The starting design is a nanobody with no reliably predicted position on its target, Gp46 from Burkholderiaceae. All structures and binding effects here are computed, and none comes from experiment.

Target sequence: MTNEAMLQKIPVVRDQDGYFIHPDLLHFWMVTMGEAEHCTDEQWAALEAQAGIKTTIYRLENENIDHPAYVSYFDNGNLDITAWDPSPEPGWWLLEISDSEDGPYAVYATHA

Starting nanobody: QVQLQESGGGLVQAGGSLRVSCAASGRTSGIQAMAWFRQAPGKEREFLAAMTLGGNTLYGDSVRGRFTISRDYAKNSVDLQLDGLRPEDTAVYYCAALRFFKPGGVRIKELYWGQGTQVTVSS

Structure prediction before any mutation:
Amino acid sequence: MTNEAMLQKIPVVRDQDGYFIHPDLLHFWMVTMGEAEHCTDEQWAALEAQAGIKTTIYRLENENIDHPAYVSYFDNGNLDITAWDPSPEPGWWLLEISDSEDGPYAVYATHA
Amino acid sequence: QVQLQESGGGLVQAGGSLRVSCAASGRTSGIQAMAWFRQAPGKEREFLAAMTLGGNTLYGDSVRGRFTISRDYAKNSVDLQLDGLRPEDTAVYYCAALRFFKPGGVRIKELYWGQGTQVTVSS
């Protein structure tokens, strides 16, 4: 068993449509949250504290309506958002690009 | 809704192998990961393995490197290769698909389940 910090930067391979989830975040949802159907803000803050990170969220719906990924997803009804790269400033790394009822969102992390 | 169909279960002798498969159909948009669980009679459902759409894998401790998750792009399926099977591996094996969304600042996990496929390992 290693004592390595969780949710740290790893190489990112987005799928054919541009989606991604960090393995430690997948473990959180599949194992740590067990049968719970939702994560509260307090539970998310505890995860951030445990990992020594802070996070931020970008939403595809907030891009310009001319953005290729916006057009693909919202105008054309296409899953393909490979053109979406909402990356913040240097020093942040991707935790997930996932879908939601309001469209795709991206979660980035940096050191707390 | 997404629909998951497992296949490949059956009866096998101890030390043998099986490959179980999970095909997803219906509304598959936004699926972040596919996973395998199992449940033996009288026990809680146990996580075995997951694969992200980006190809990253995660394994549960109980499998000890005997199970391998993979994707078959030709069949559009996520498979679990079960090697070195023992009688205690006898269980119903369930496929699950994971979607996330976060309405209103609360993260909501959506986990869709297949019907399960029986794996029985005899001595």

Residues are numbered sequentially along each chain, not by an antibody scheme. Each mutant is built on, and compared with, the best design so far, called the working design.

## Positions 100 and 105

What does p.Phe100Tyr + p.Gly105Asp do in the binder's CDR3 loop? Predicted affinity is essentially unchanged. Even with an added hydroxyl and a negative charge, the nanobody finds no dependable pose, so the starting sequence stays.

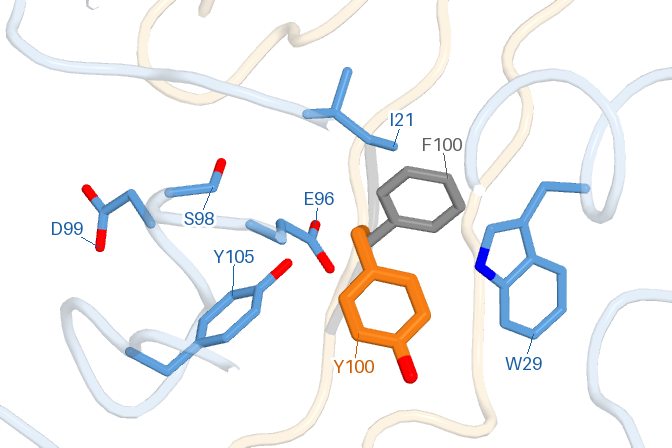
The p.Phe100Tyr site with target Ile21, Trp29 and Glu96, showing the old side chain in gray, the new in orange and target residues in blue. In every panel, a dashed line is a polar contact in that particular model; some don't hold up in repeat predictions, and the text doesn't count them.

## Positions 30 and 108

How does p.Gly30Arg + p.Ile108Thr fare? It is predicted to stabilize the complex greatly, and becomes the working design. A defined pose emerges, with CDR1's Arg30 against target Leu79 and CDR3's Thr108 against target His38. Arginine offers reach and threonine a small polar surface, but their contributions cannot be separated.

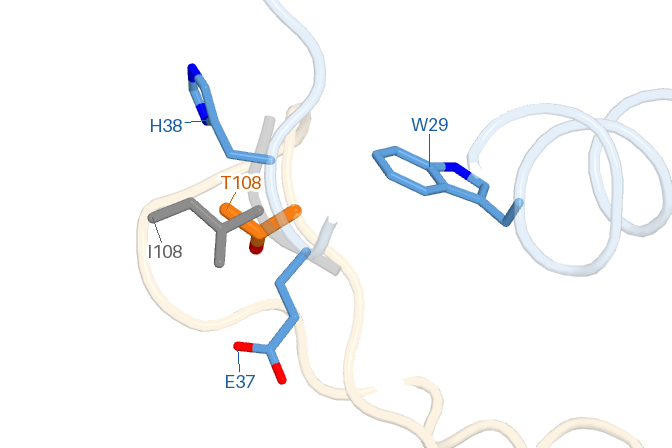
The p.Ile108Thr site with target Trp29, Glu37 and His38.

## Positions 107 and 108

Does CDR3 accept p.Arg107Met + p.Thr108Ser? The pair is computed to be strongly unfavorable and is dropped. Met107 retains contact with target Trp44 and a backbone hydrogen bond to Cys39, but cannot form arginine's salt bridge to Asp41. Ser108 hydrogen-bonds to target His38 where threonine packed, and the pose shifts. Lost charge, lost packing or both may be responsible.

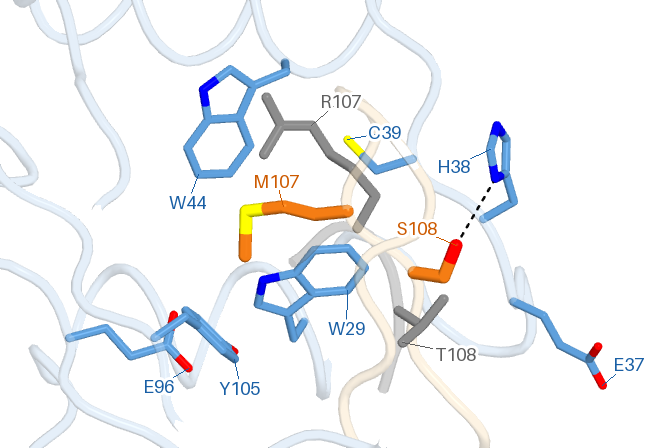
The p.Arg107Met + p.Thr108Ser sites with target Trp29, His38, Cys39 and Trp44.

## Positions 108 and 109

What follows from p.Thr108Tyr + p.Lys109Asn in CDR3? Predicted affinity decreases sharply, so Thr108 and Lys109 remain. The mutant has no dependable pose. Lys109 had rested on target Trp29 and hydrogen-bonded to the backbone of Trp29, Gly34 and Ala36. Asparagine may be too short for that, or tyrosine too bulky beside target His38.

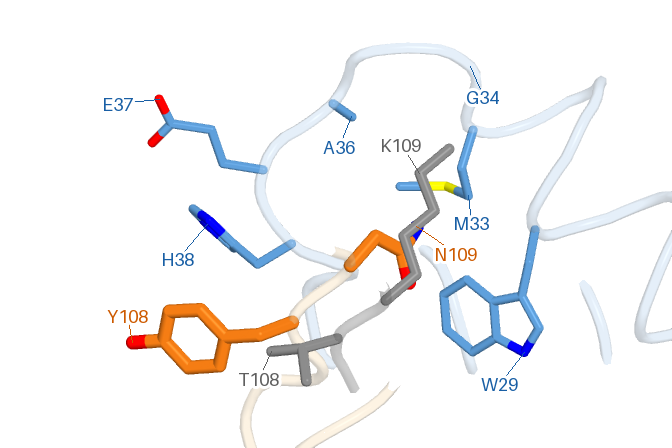
The p.Thr108Tyr + p.Lys109Asn sites with target Trp29, Gly34, Ala36 and His38.

## Positions 58 and 107

What about p.Leu58Val + p.Arg107Phe, spanning CDR2 and CDR3? It is expected to hurt considerably and is set aside. Val58 adds target Pro23 and Leu26 to leucine's contact with His27. Phe107 lies against target Trp29, Trp44 and Val107 but forfeits the Asp41 salt bridge, while binder Phe100 loses its backbone bond to target Asp99. The extra nonpolar contact apparently cannot offset these losses.

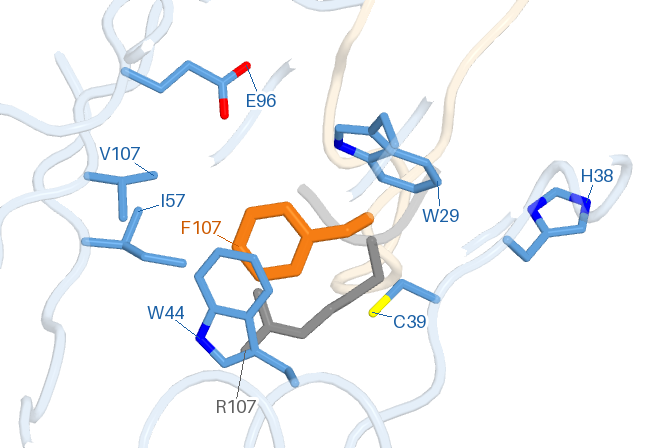
The p.Arg107Phe site with target Trp29, Trp44 and Val107.

## Position 29

Does p.Ser29Ile suit CDR1? It is predicted to destabilize the complex, and serine stays. Either side chain only grazes target Leu79, so the added hydrocarbon finds little to bury against. Contacts fade elsewhere, including binder Phe47 with target His27, for no evident local reason.

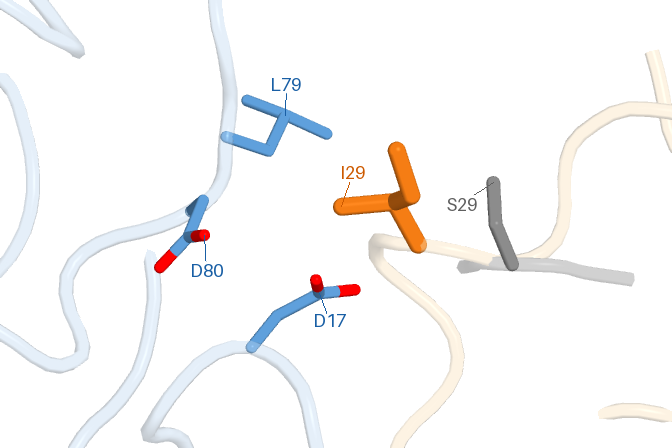
The p.Ser29Ile site with target Asp17, Leu79 and Asp80.

## Positions 50 and 58

How does CDR2 respond to p.Ala50Leu + p.Leu58Tyr? The result is computed to be highly unfavorable, and neither substitution is kept. Leu50 presses on target Leu26, which alanine only brushed. Tyr58 trades target His27 for Pro23, Leu26 and a hydrogen bond to Ile21's backbone. Binder Gln32, Ala33 and Ala35 all lose contacts, suggesting that the larger side chains hold their neighbors away.

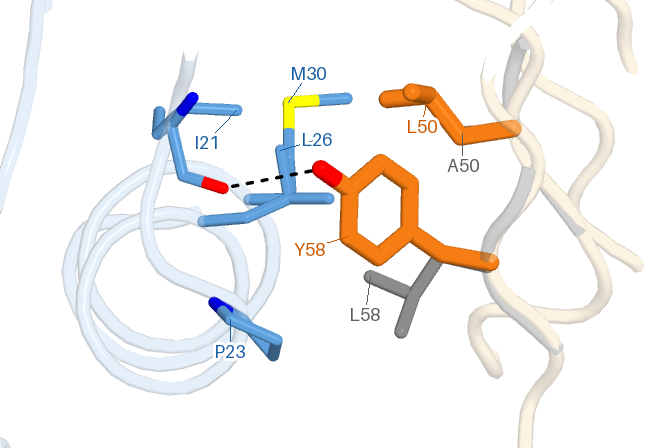
The p.Ala50Leu + p.Leu58Tyr sites with target Ile21, Pro23 and Leu26, the old binder overlaid on the new pose.

## Position 102

What happens with p.Lys102Leu in CDR3? Predicted affinity falls steeply, and the working design is unchanged. Lysine lay against target Ser98 and Tyr105, with its backbone bonded to Asp99. Leucine touches target Ile57 and Tyr105, but that bond disappears and the pose moves. The cost may lie in the loop's altered placement.

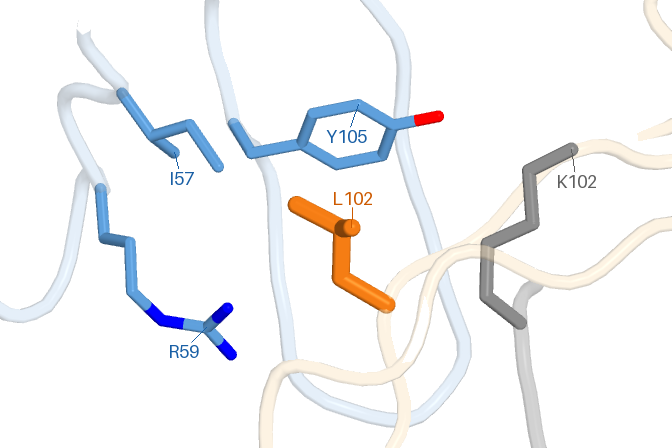
The p.Lys102Leu site with target Ile57, Arg59 and Tyr105, the old binder overlaid on the new pose.

## Positions 50 and 54

Is p.Ala50Gly + p.Gly54Ala a useful exchange in CDR2? It is expected to hurt badly and is discarded. Gly50 gives up a light touch on target Leu26, while Ala54 meets target Asp15 where glycine skimmed Val13. These small differences do not explain the outcome, though moving a glycine can alter a loop's preferred shape.

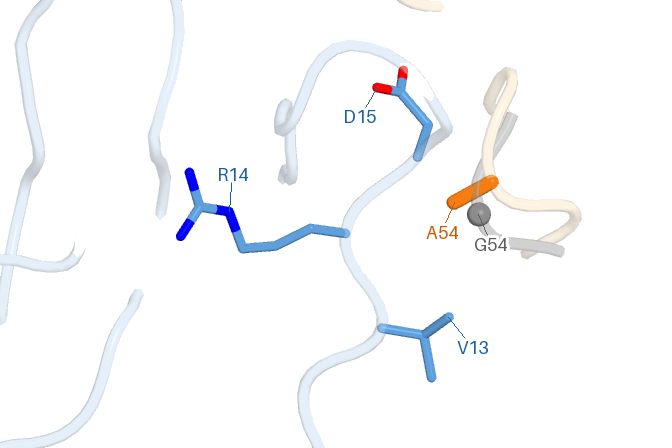
The p.Gly54Ala site with target Val13, Arg14 and Asp15.

## Positions 102 and 103

What does p.Lys102Leu + p.Pro103Arg bring to CDR3? It is predicted to stabilize the complex and is carried forward. Arg103 forms a salt bridge with target Glu101, which proline scarcely reached. Leu102 rests on target Tyr105, and this time the backbone bond to Asp99 survives. Since leucine alone was predicted to hurt, the substitution at 103 makes the difference, perhaps through charge pairing or release of proline's backbone constraint.

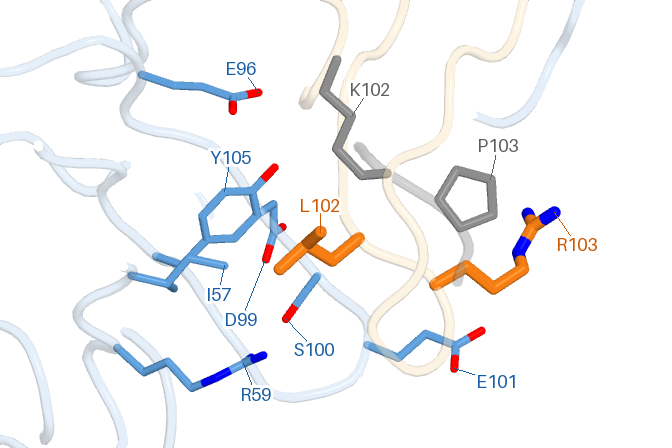
The p.Lys102Leu + p.Pro103Arg sites with target Asp99, Glu101 and Tyr105.

## Positions 58 and 107 again

How does p.Leu58Ile + p.Arg107Ser compare? Predicted affinity decreases, so the pair is dropped. Ile58 keeps leucine's contacts with target Leu26, His27 and Met30, and adds Pro23. Ser107 preserves the backbone bond to target Cys39 but loses Trp44 and the Asp41 salt bridge. That makes serine the likelier cause, although it is not tested alone.

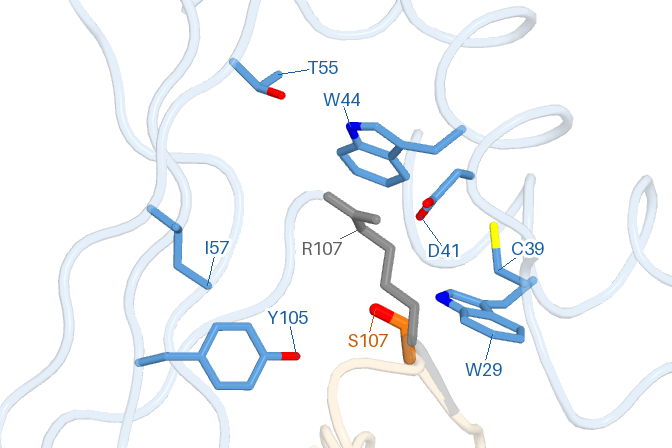
The p.Arg107Ser site with target Trp29, Cys39, Asp41 and Trp44.

## Positions 58 and 104

What comes of p.Leu58Phe + p.Gly104Ser? The mutant is computed to be unfavorable and is not retained. In CDR3, Ser104 hydrogen-bonds to target Glu101, which glycine hardly touched. However, Phe58 and binder Phe100 both lose contact with target Met30. Poorer packing or lost glycine flexibility may outweigh the polar gain.

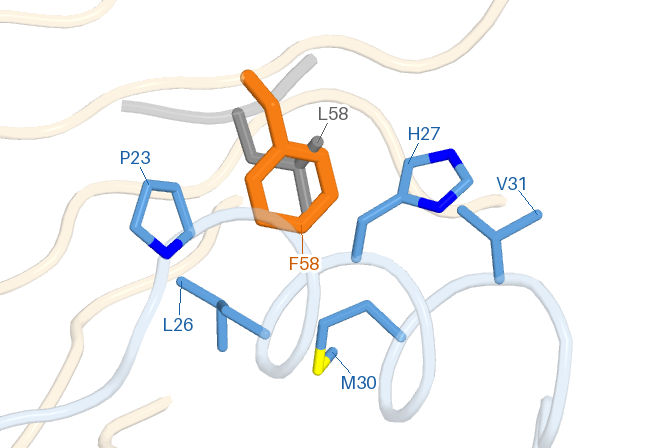
The p.Leu58Phe site with target Leu26, His27 and Met30.

## Position 109

Can CDR3 accommodate p.Lys109Ser? It is predicted to destabilize the complex severely, so lysine stays. Serine only skims target Trp29, Ala36 and Glu37, and the hydrogen bonds to the target's backbone vanish. This single substitution suggests that the site needs lysine's long stem to lie on Trp29 and deliver its amino group to backbone carbonyls.

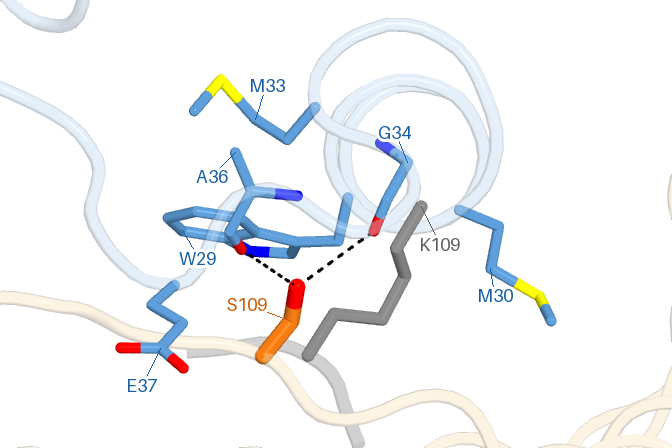
The p.Lys109Ser site with target Trp29, Gly34, Ala36 and Glu37.

## Positions 29 and 100

Where does p.Ser29Met + p.Phe100Lys lead? It is expected to hurt and is left behind. Met29 makes less contact with target Leu79 than serine does. Lys100 gains a salt bridge to target Glu96 and a hydrogen bond to Tyr105, but of phenylalanine's nonpolar partners, Ile21, Leu26, Trp29 and Met30, it keeps only Trp29. Covering that hydrophobic patch may matter more than pairing charges.

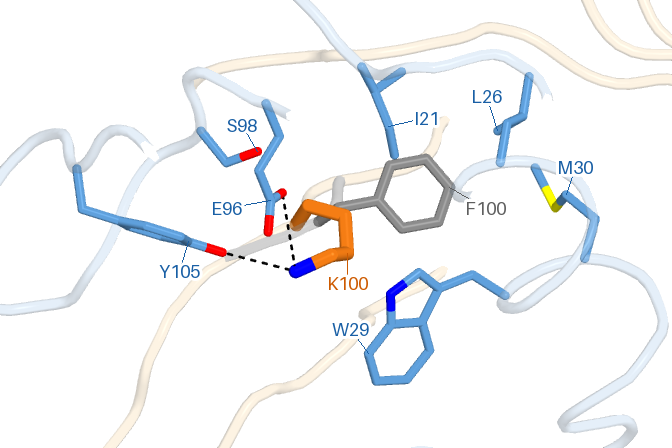
The p.Phe100Lys site with target Ile21, Leu26, Trp29, Glu96 and Tyr105.

## Position 58

What does p.Leu58Val do on its own? Predicted affinity increases, and this mutant becomes the working design. Valine exchanges target Met30 for Pro23 while keeping Leu26 and His27, and binder Ala33 and Ala50 now settle against target Leu26. The shorter side chain may let them approach more closely. This points to Phe107 as the problem in the earlier valine mutant, though that had a different background.

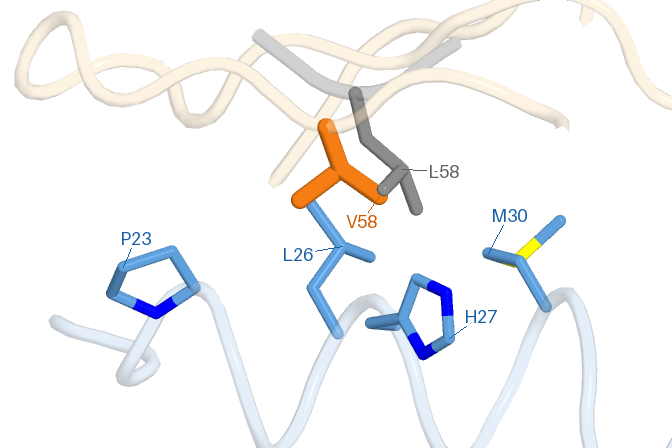
The p.Leu58Val site with target Pro23, Leu26, His27 and Met30.

## Position 102 again

How does p.Leu102His perform in CDR3? It is computed to be unfavorable, and leucine remains. Histidine keeps the backbone bonds to target Asp99 and Glu101, adds contact with Ser100 and hydrogen-bonds to Tyr105. Binder Thr108 loses its packing against target His38, but the local contacts do not account for the decline.

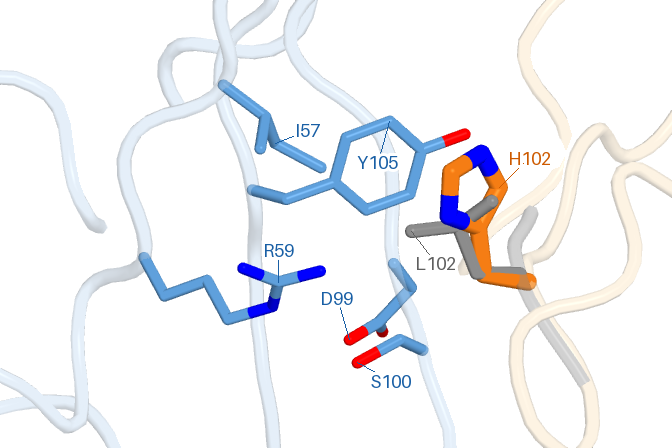
The p.Leu102His site with target Asp99, Ser100 and Tyr105.

## The resulting design

The best design overall carries p.Gly30Arg + p.Leu58Val + p.Lys102Leu + p.Pro103Arg + p.Ile108Thr. It has a confidently modelled interface and is predicted to bind far better than the start.

Final sequence: QVQLQESGGGLVQAGGSLRVSCAASGRTSRIQAMAWFRQAPGKEREFLAAMTLGGNTVYGDSVRGRFTISRDYAKNSVDLQLDGLRPEDTAVYYCAALRFFLRGGVRTKELYWGQGTQVTVSS

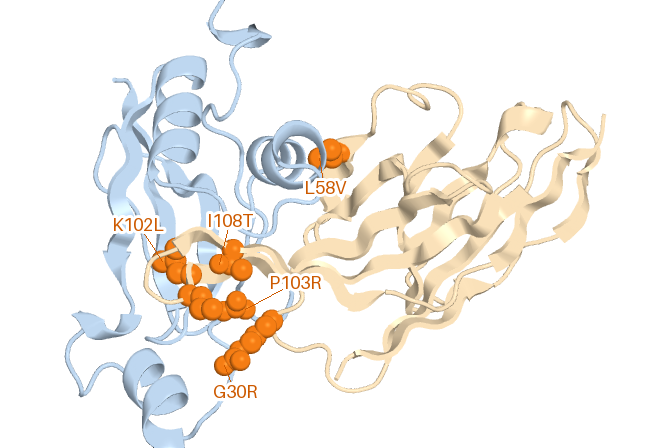
The whole final complex, with the target in pale blue, the binder in pale orange and side chains that differ from the start as orange spheres.

The predictions favor a binder that covers the target's nonpolar patch around Leu26, Trp29 and Met30. Binder Phe100 supplies an aromatic ring, compact Val58 fits beside Ala33 and Ala50, and framework Phe37 and Phe47 meet target Met30.

Around that patch, they favor long basic side chains. Binder Lys109, the best-supported example, reaches across target Trp29 to the backbone. Binder Arg107 lies against target Trp29 and Trp44, and binder Arg30 pairs with target Asp99. Binder Leu102 is favored in company with Arg103, with its backbone bonded to target Asp99 and Glu101. The salt bridges seen earlier from Arg103 and Arg107 are not evident in the final model, so charge may be only part of their value. Small, polar Thr108 both packs against and hydrogen-bonds to target His38.

The predictions argue against shortening binder Lys109 or placing larger hydrophobic residues at 29. Less certainly, because the substitutions came in pairs, they disfavor replacing Arg107, putting aromatics at 58 or a charge at 100. An extra hydrogen bond or salt bridge is no assurance of higher predicted affinity, especially when existing packing is lost.